Designing a minibinder against an Azospirillum histidine phosphatase family protein

A tryptophan sits in a loop just ahead of a leucine-rich strand in the target, a histidine phosphatase family protein from an unclassified Azospirillum. The starting design, a 63-residue minibinder, lays two strands alongside this strand and its neighbours, with two helices close by. Every structure and outcome here comes from prediction, not from experiment.

Target sequence, possibly a single domain: FSGCRSTLGGGACPTPQGFFSSKIQRHKGFREIRGGRLRDLPADAIEERLAHAYAACGEEEGRFLGGDVFAVFARRVSAAFHRLVAAPDWRSLLLVAHDGVNRAILCDALGCGPAALATLEQDYACLNIIDLEPDGSGGWRPLVRTVNMTAYDPVKERLHATSMEQVVHSRRRV

Starting binder: MKKDKIIIADDEDSEEIESVIEEIWEKNNIGSISEFRDVFLDELMEKLHKRGLKVNEIKIRKR

Backbone model:
Amino acid sequence: FSGCRSTLGGGACPTPQGFFSSKIQRHKGFREIRGGRLRDLPADAIEERLAHAYAACGEEEGRFLGGDVFAVFARRVSAAFHRLVAAPDWRSLLLVAHDGVNRAILCDALGCGPAALATLEQDYACLNIIDLEPDGSGGWRPLVRTVNMTAYDPVKERLHATSMEQVVHSRRRV
Amino acid sequence: MKKDKIIIADDEDSEEIESVIEEIWEKNNIGSISEFRDVFLDELMEKLHKRGLKVNEIKIRKR
């Protein structure tokens, strides 16, 4: 367990995995988009860059916080998603992943390019629902049923900050 | 006979997410993923949110 480089992830101690662990699958294709080193950013620009971390998602060579190229990240996630959809061994699936991964899957399902990554907000712990309909040719057509549902605040009455603005706020609370 | 699956991103948060899922399973004495999923999502959302984990969920269904 490493956690020493995480800007968005937790460094929690390992927990025992023997109970039910064979029923939960870990998948490397759904790893989060990685930013560059925050110390390589001007100190007076860090909070603005974090708050707008998705701003360059529409640019051909745009990068998330100086790190991964959005288009490359989106292609990796889409490939993993398509492979998962094609697998015959399931009918209902829950994927627990991160903000950027889920934006990328939603963009793929909606037929959008990576330019829409910035548009699809994902509040913490939100639920999204995608149905897959047979397409008549052995493949699947997505139907997006739900985006960004939060049962704890269903009409977003209290959720005013974006998920990336919340990252900025958490840095201030050292 | 249909399989319900839970897949999680394989990264630094994997063990904490698994711990939350296992906690819900233990609390509800659930031996099958498919029996658990219908009760599960609201409790998972609440626990992930309370822990401040920067993760979220996609439910996918083949019709």

Each step mutates the working design, the best binder so far, and is compared with it.

Step 1. How would binding shift if the binder took on Lys3 to Arg, in its first strand? Result: It would probably strengthen. Lys3 offers only a backbone hydrogen bond to target Arg91. Arginine keeps this and also reaches target Asp89, forming a salt bridge and a hydrogen bond to its backbone. The broad guanidinium group plausibly suits this acidic spot. Arg3 joins the working design.

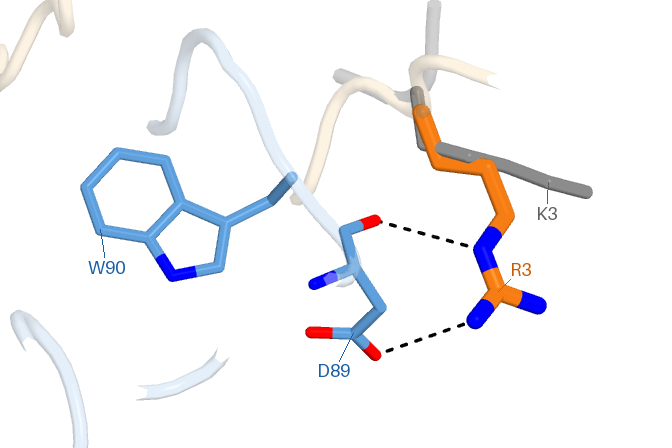
Lys3 to Arg near target Asp89 and Trp90, with the old side chain gray, the new one orange and target residues blue. The close-ups each come from a single predicted structure, whose polar contacts are dashed; some don't hold up in repeat predictions, and the text doesn't count them.

Step 2. Is a variant with Glu12 to Trp and Arg63 to Lys, both in loops, and Ile60 to Asn, in the second strand, predicted to be better, worse or tied? Result: Much worse. The variant cannot be placed reliably on the target. In the working design, Ile60 nestles among target Phe81, Trp90, Leu93 and Leu132, while Glu12 and Arg63 pair with target Arg34 and Glu133. A polar amide in that greasy pocket is a likely culprit, though the mutations are not tested separately.

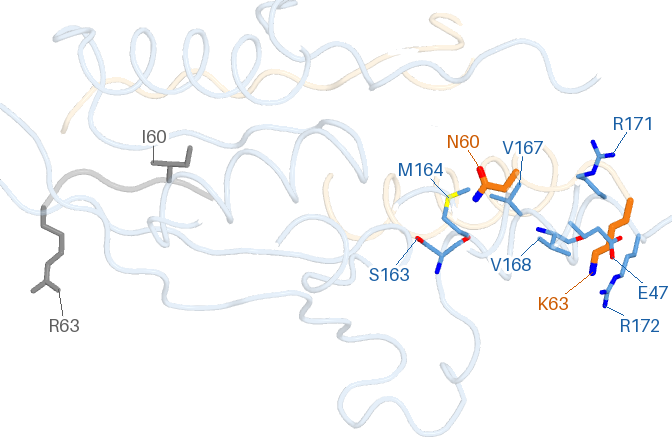
Ile60 to Asn and Arg63 to Lys, overlaid on the earlier design's pose, with target residues including Glu47, Met164, Val167 and Arg171.

Step 3. Would Asp10 to Glu, in the loop after the first strand, change predicted binding? Result: No, essentially not. Glutamate loses the salt bridge to target Arg26, but still lies against Arg26, His27 and Lys28 and keeps the backbone hydrogen bonds to His27 and Arg31. That particular ion pair seems dispensable. Asp10 stays.

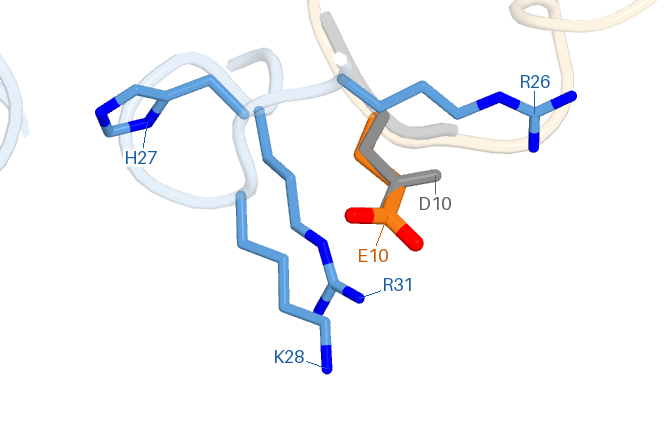
Asp10 to Glu beside target Arg26, His27, Lys28 and Arg31.

Step 4. Is Glu57 to Leu, in the second strand, expected to make binding tighter? Result: No, about as tight. Leucine adds target Leu94 and Val96 to the existing contact with Leu127, and the backbone bonds to Cys126 and Asn128 persist. Other small contacts come and go, leaving it unclear why the extra hydrophobic packing brings no gain. Glu57 stays.

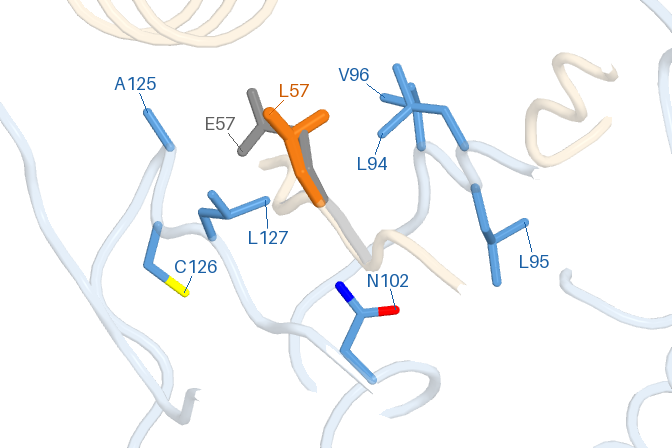
Glu57 to Leu among target Leu94, Val96, Cys126 and Leu127.

Step 5. What happens to binding with Ile7 to Phe in the first strand, Asp13 to Gln in the first helix and Ile33 to Glu in the second? Result: It would likely weaken. Ile7 fits against target His27, Phe30, Leu84 and Leu95; the ring keeps only Leu84 of these and meets Gln25 and Leu93 instead. Gln13 hardly reaches target His98, and Glu33 gives up the contact with target Lys23. Any of these losses could contribute, and the working design stands.

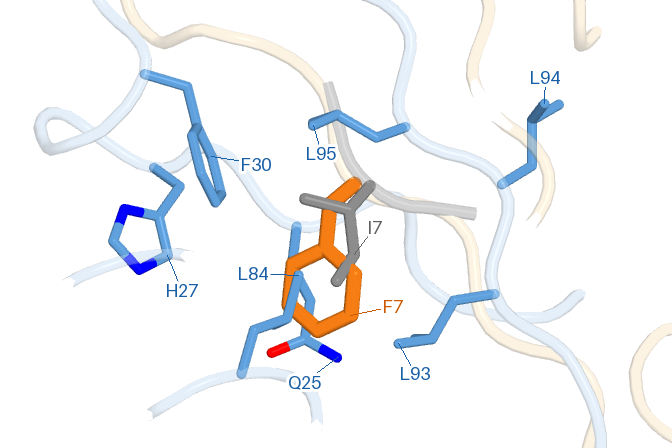
Ile7 to Phe with target Gln25, His27, Phe30, Leu84, Leu93 and Leu95.

Step 6. Better, worse or tie: what is predicted for Glu12 to Asp in the loop, Asp13 to Glu in the first helix and Met45 to Val in the second? Result: Worse. The shorter Asp12 loses the salt bridge to target Arg34, while Glu13 still meets target His98. Met45 spreads across target Ala125, Leu127 and Met149 through Tyr152, whereas valine reaches only Ala125 and Tyr152. Valine is also a poor helix former, but its share of the loss is unknown. None is kept.

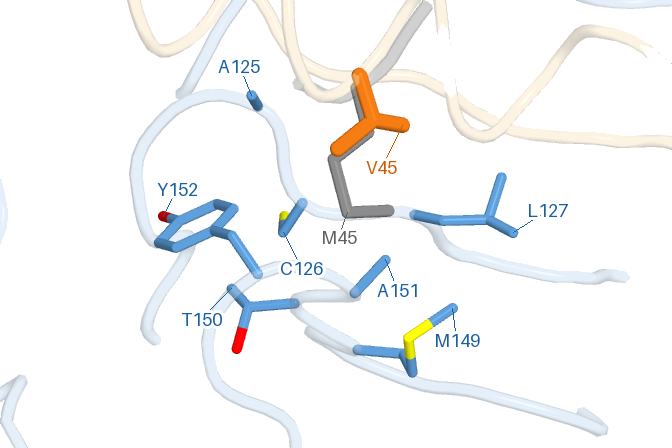
Met45 to Val facing target Ala125, Leu127 and Met149 through Tyr152.

Step 7. Would Ile8 to Val, in the first strand, leave the binder holding the target any differently? Result: Yes, more weakly, by prediction. Isoleucine touches target Ile24, Arg26 and Val96. Valine keeps the backbone pairing with Gln25 and His27, but its side chain reaches only Ile24. One extra carbon apparently helps span the gap between target strands, so Ile8 stays.

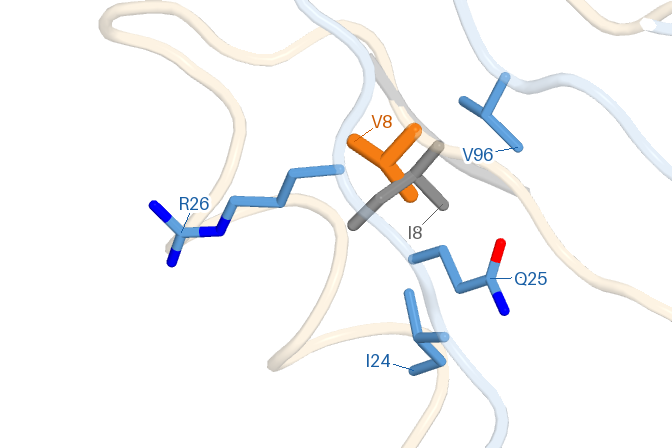
Ile8 to Val with target Ile24, Gln25, Arg26 and Val96.

Step 8. Does the binder hold on more tightly with Lys5 to His in the first strand, plus Ile33 to Trp and Leu41 to Phe in the second helix? Result: No, it is predicted to bind far less tightly. His5 gains a hydrogen bond to target Gln25 but loses the Asp89 salt bridge, the Trp90 contact and the backbone pairing with Ser92. Trp33 leaves target Lys23 and only grazes Ser92 and Leu94, and Phe41 keeps target Leu127 but loses Leu94. Binder Arg3 also loses its backbone bond, suggesting that this end of the strand slips. All are discarded.

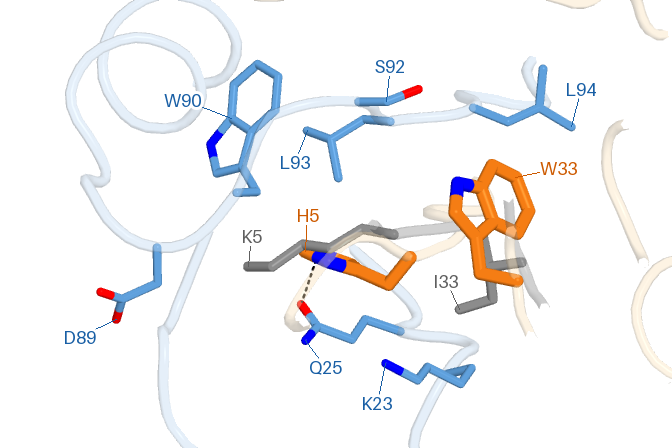
Lys5 to His and Ile33 to Trp near target Lys23, Gln25, Asp89, Trp90 and Leu94.

Step 9. How would binding respond to Glu22 to Asp, in the first helix? Result: It would probably not shift. Glutamate rests against target Pro16 and Phe20, while the shorter aspartate makes no lasting contact. That packing appears to matter little. Glu22 stays.

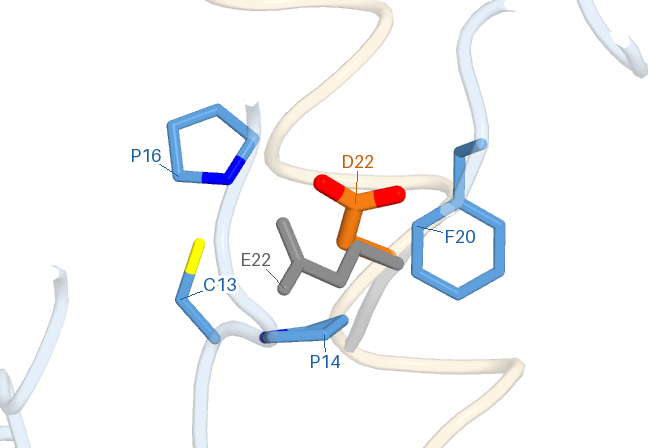
Glu22 to Asp near target Pro16 and Phe20.

Step 10. Which prediction fits Phe36 to Asn, in the second helix: better, worse or tie? Result: Worse. The ring leans on target Leu94, and asparagine loses that contact. Binder Trp25 also shifts away from target Phe19 and Lys23, so the phenylalanine may help position the helices as well as cover the leucine. Phe36 stays.

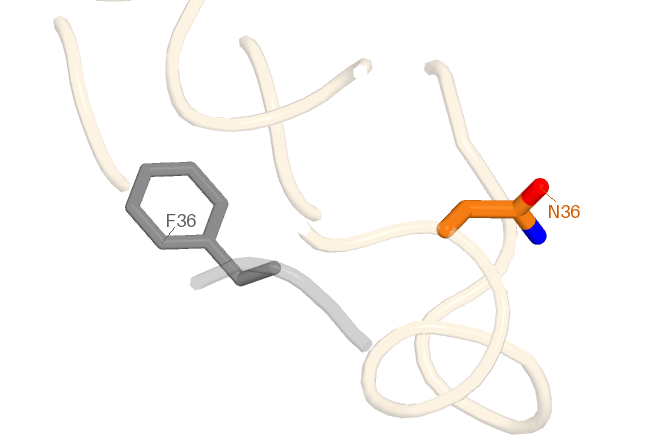
Phe36 to Asn, with the old binder overlaid on the new pose and no target residue near enough to draw.

Step 11. Would Ser14 to Gly, in the first helix, make a difference to binding? Result: Yes, it is expected to be weaker. Serine sits against target Arg26, which glycine scarcely contacts, and binder Asp10 loses its backbone bond to target Arg31. Having no side chain probably costs both packing and helix stability. Ser14 stays.

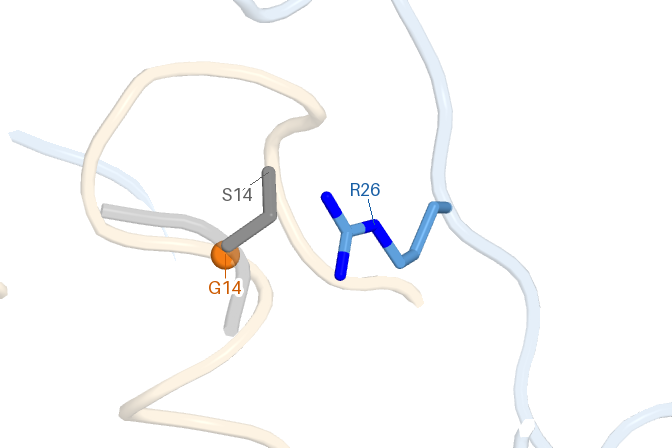
Ser14 to Gly beside target Arg26.

Step 12. Is binding tighter with Asp4 to Glu and Ile6 to Asn in the first strand, plus Met45 to Val in the second helix? Result: No, the prediction is far weaker. Either acid at position 4 only brushes target Ser92. Asn6 keeps the backbone bond to target Gln25 but loses isoleucine's contact with Ile24, and Val45 again covers a reduced patch. The larger drop than in step 6 hints that position 6 prefers a hydrophobic strand former, though the other mutations differ too. The working design stands.

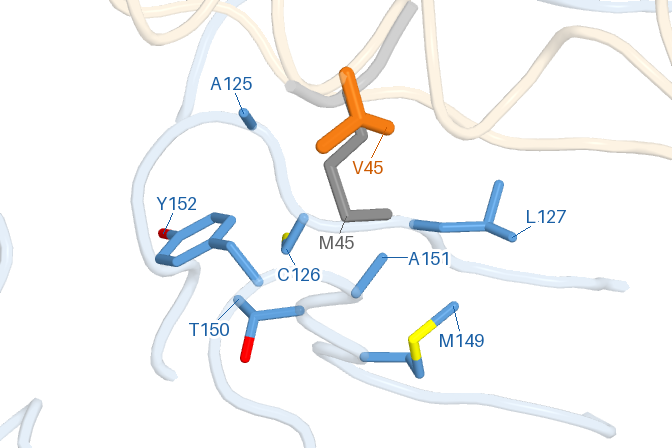
Met45 to Val near target Ala125, Leu127, Met149 and Tyr152.

Step 13. How would binding shift with Ile8 to Lys in the first strand, Met45 to Val in the second helix and Arg61 to Leu in the second strand? Result: It would likely weaken sharply. Lys8 keeps target Val96 but loses Ile24 and Arg26, whose positive charge may repel it. Leu61 loses both the salt bridge to target Asp131 and the backbone pairing with Ile130 and Leu132, suggesting a displaced strand end. Val45 again reaches only target Ala125 and Tyr152. None is carried forward.

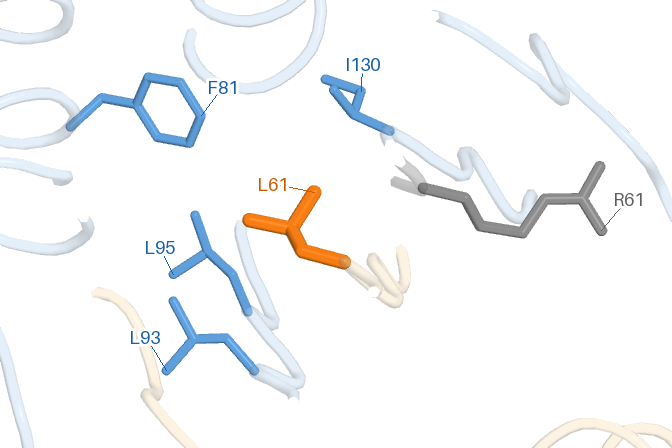
Arg61 to Leu with target Phe81, Leu93, Leu95 and Ile130, the old binder overlaid on the new pose.

Step 14. Would you predict better, worse or tie for Asp4 to Thr in the first strand, Glu22 to Leu in the first helix and Asn56 to Trp in the second strand? Result: Much worse. Thr4 gains a hydrogen bond to target Ser92, and Leu22 adds contact with target Ile24. Asn56 hydrogen-bonds to the backbone of target Ala125 and Cys126, and its own backbone bonds to Asn102. Tryptophan trades these for contacts around His98, Asp99 and Gln122 through Tyr124. Its bulk may disrupt a snug polar fit, though this mutation is not isolated. All are dropped.

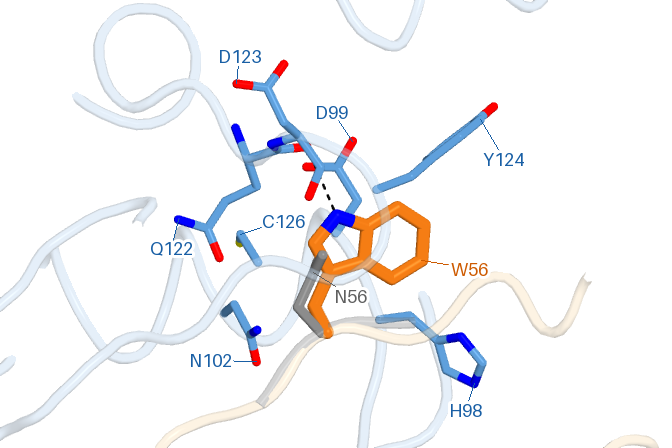
Asn56 to Trp among target His98, Asp99, Asn102, Gln122, Tyr124 and Cys126.

Step 15. Would Trp25 to Glu in the first helix, with Asn56 to Val and Ile58 to His in the second strand, alter binding? Result: Yes, it is predicted to be far weaker. No trustworthy bound arrangement emerges. In the working design, Trp25 covers target Phe19 and Lys23, and Ile58 tucks against target Asn102, Ile105, Asn128 and Ile130. Both become more polar, while Val56 cannot make asparagine's side-chain hydrogen bonds. Any of these could be responsible, and none is kept.

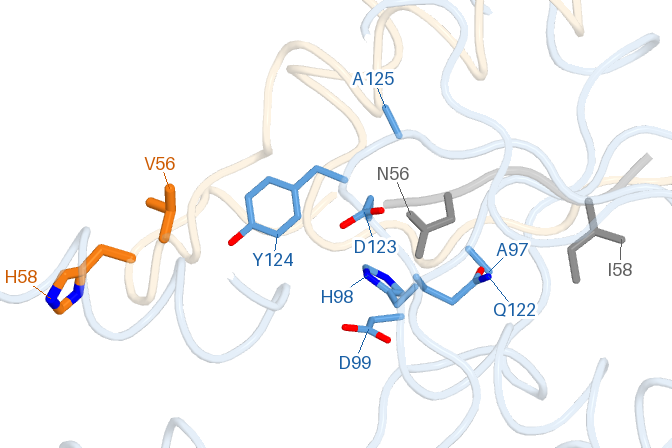
Asn56 to Val and Ile58 to His, overlaid on the earlier design's pose, near target Ala97 through Asp99 and Gln122 through Ala125.

Step 16. Does the binder hold the target more tightly with Ser14 to Ala in the first helix, plus Arg37 to Gln and Met45 to Ser in the second? Result: Yes, it is predicted to bind more tightly. Ala14 keeps the contact with target Arg26 and, unlike glycine, favors a helix. Gln37 retains the hydrogen bond to target Ser92 and adds contact with Leu93 and Leu94. Ser45 exchanges methionine's broad packing for a hydrogen bond to the backbone of target Ala125, so lost packing alone is an unconvincing explanation for the valine variants. No single mutation can take the credit, and all are carried forward.

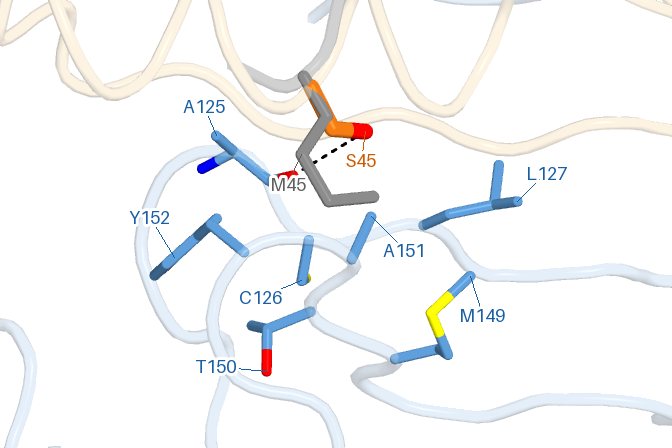
Met45 to Ser facing target Ala125, Leu127 and Met149 through Tyr152.

The best design overall carries Lys3 to Arg, Ser14 to Ala, Arg37 to Gln and Met45 to Ser. It is predicted to bind far better than the start, with a confidently modelled interface, although Arg3 no longer shows its contact with target Asp89.

Final binder: MKRDKIIIADDEDAEEIESVIEEIWEKNNIGSISEFQDVFLDELSEKLHKRGLKVNEIKIRKR

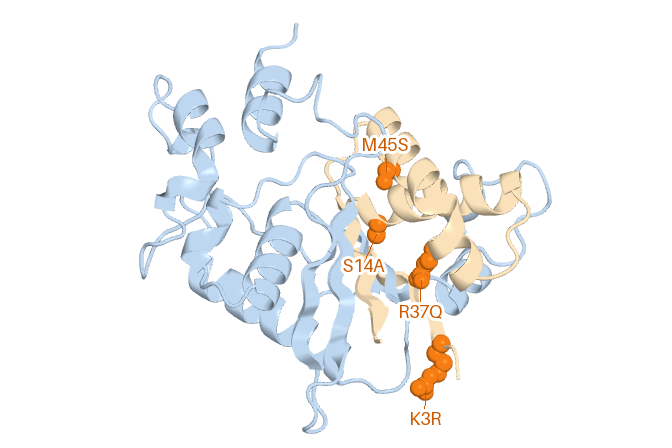
The final complex, with the target pale blue, the binder pale orange and side chains that differ from the start as orange spheres.

The predictions favor a binder whose two strands pair backbone to backbone with the target: positions 5 to 9 along target Gln25 to His27 and Ser92 to Val96, and positions 56 to 61 along target Leu93 to Ala97 and Cys126 to Leu132. Isoleucine suits binder positions 6, 7, 8, 58 and 60, with the most direct evidence at 8. The favored design also has Arg3 and Lys5 near target Asp89, Arg61 opposite target Asp131, and a compact hydrogen-bonding Asn56.

In the binder's helices, the predictions favor Phe36 and, as a group, Ala14, Gln37 and Ser45. Positions 10, 22 and 57 tolerate the replacements tried. Valine at 8, glycine at 14 and asparagine at 36 each weaken predicted binding alone. On the less certain evidence of combined mutations, avoid polar residues in place of the strand isoleucines, large rings at 7 or 56, and valine at 45.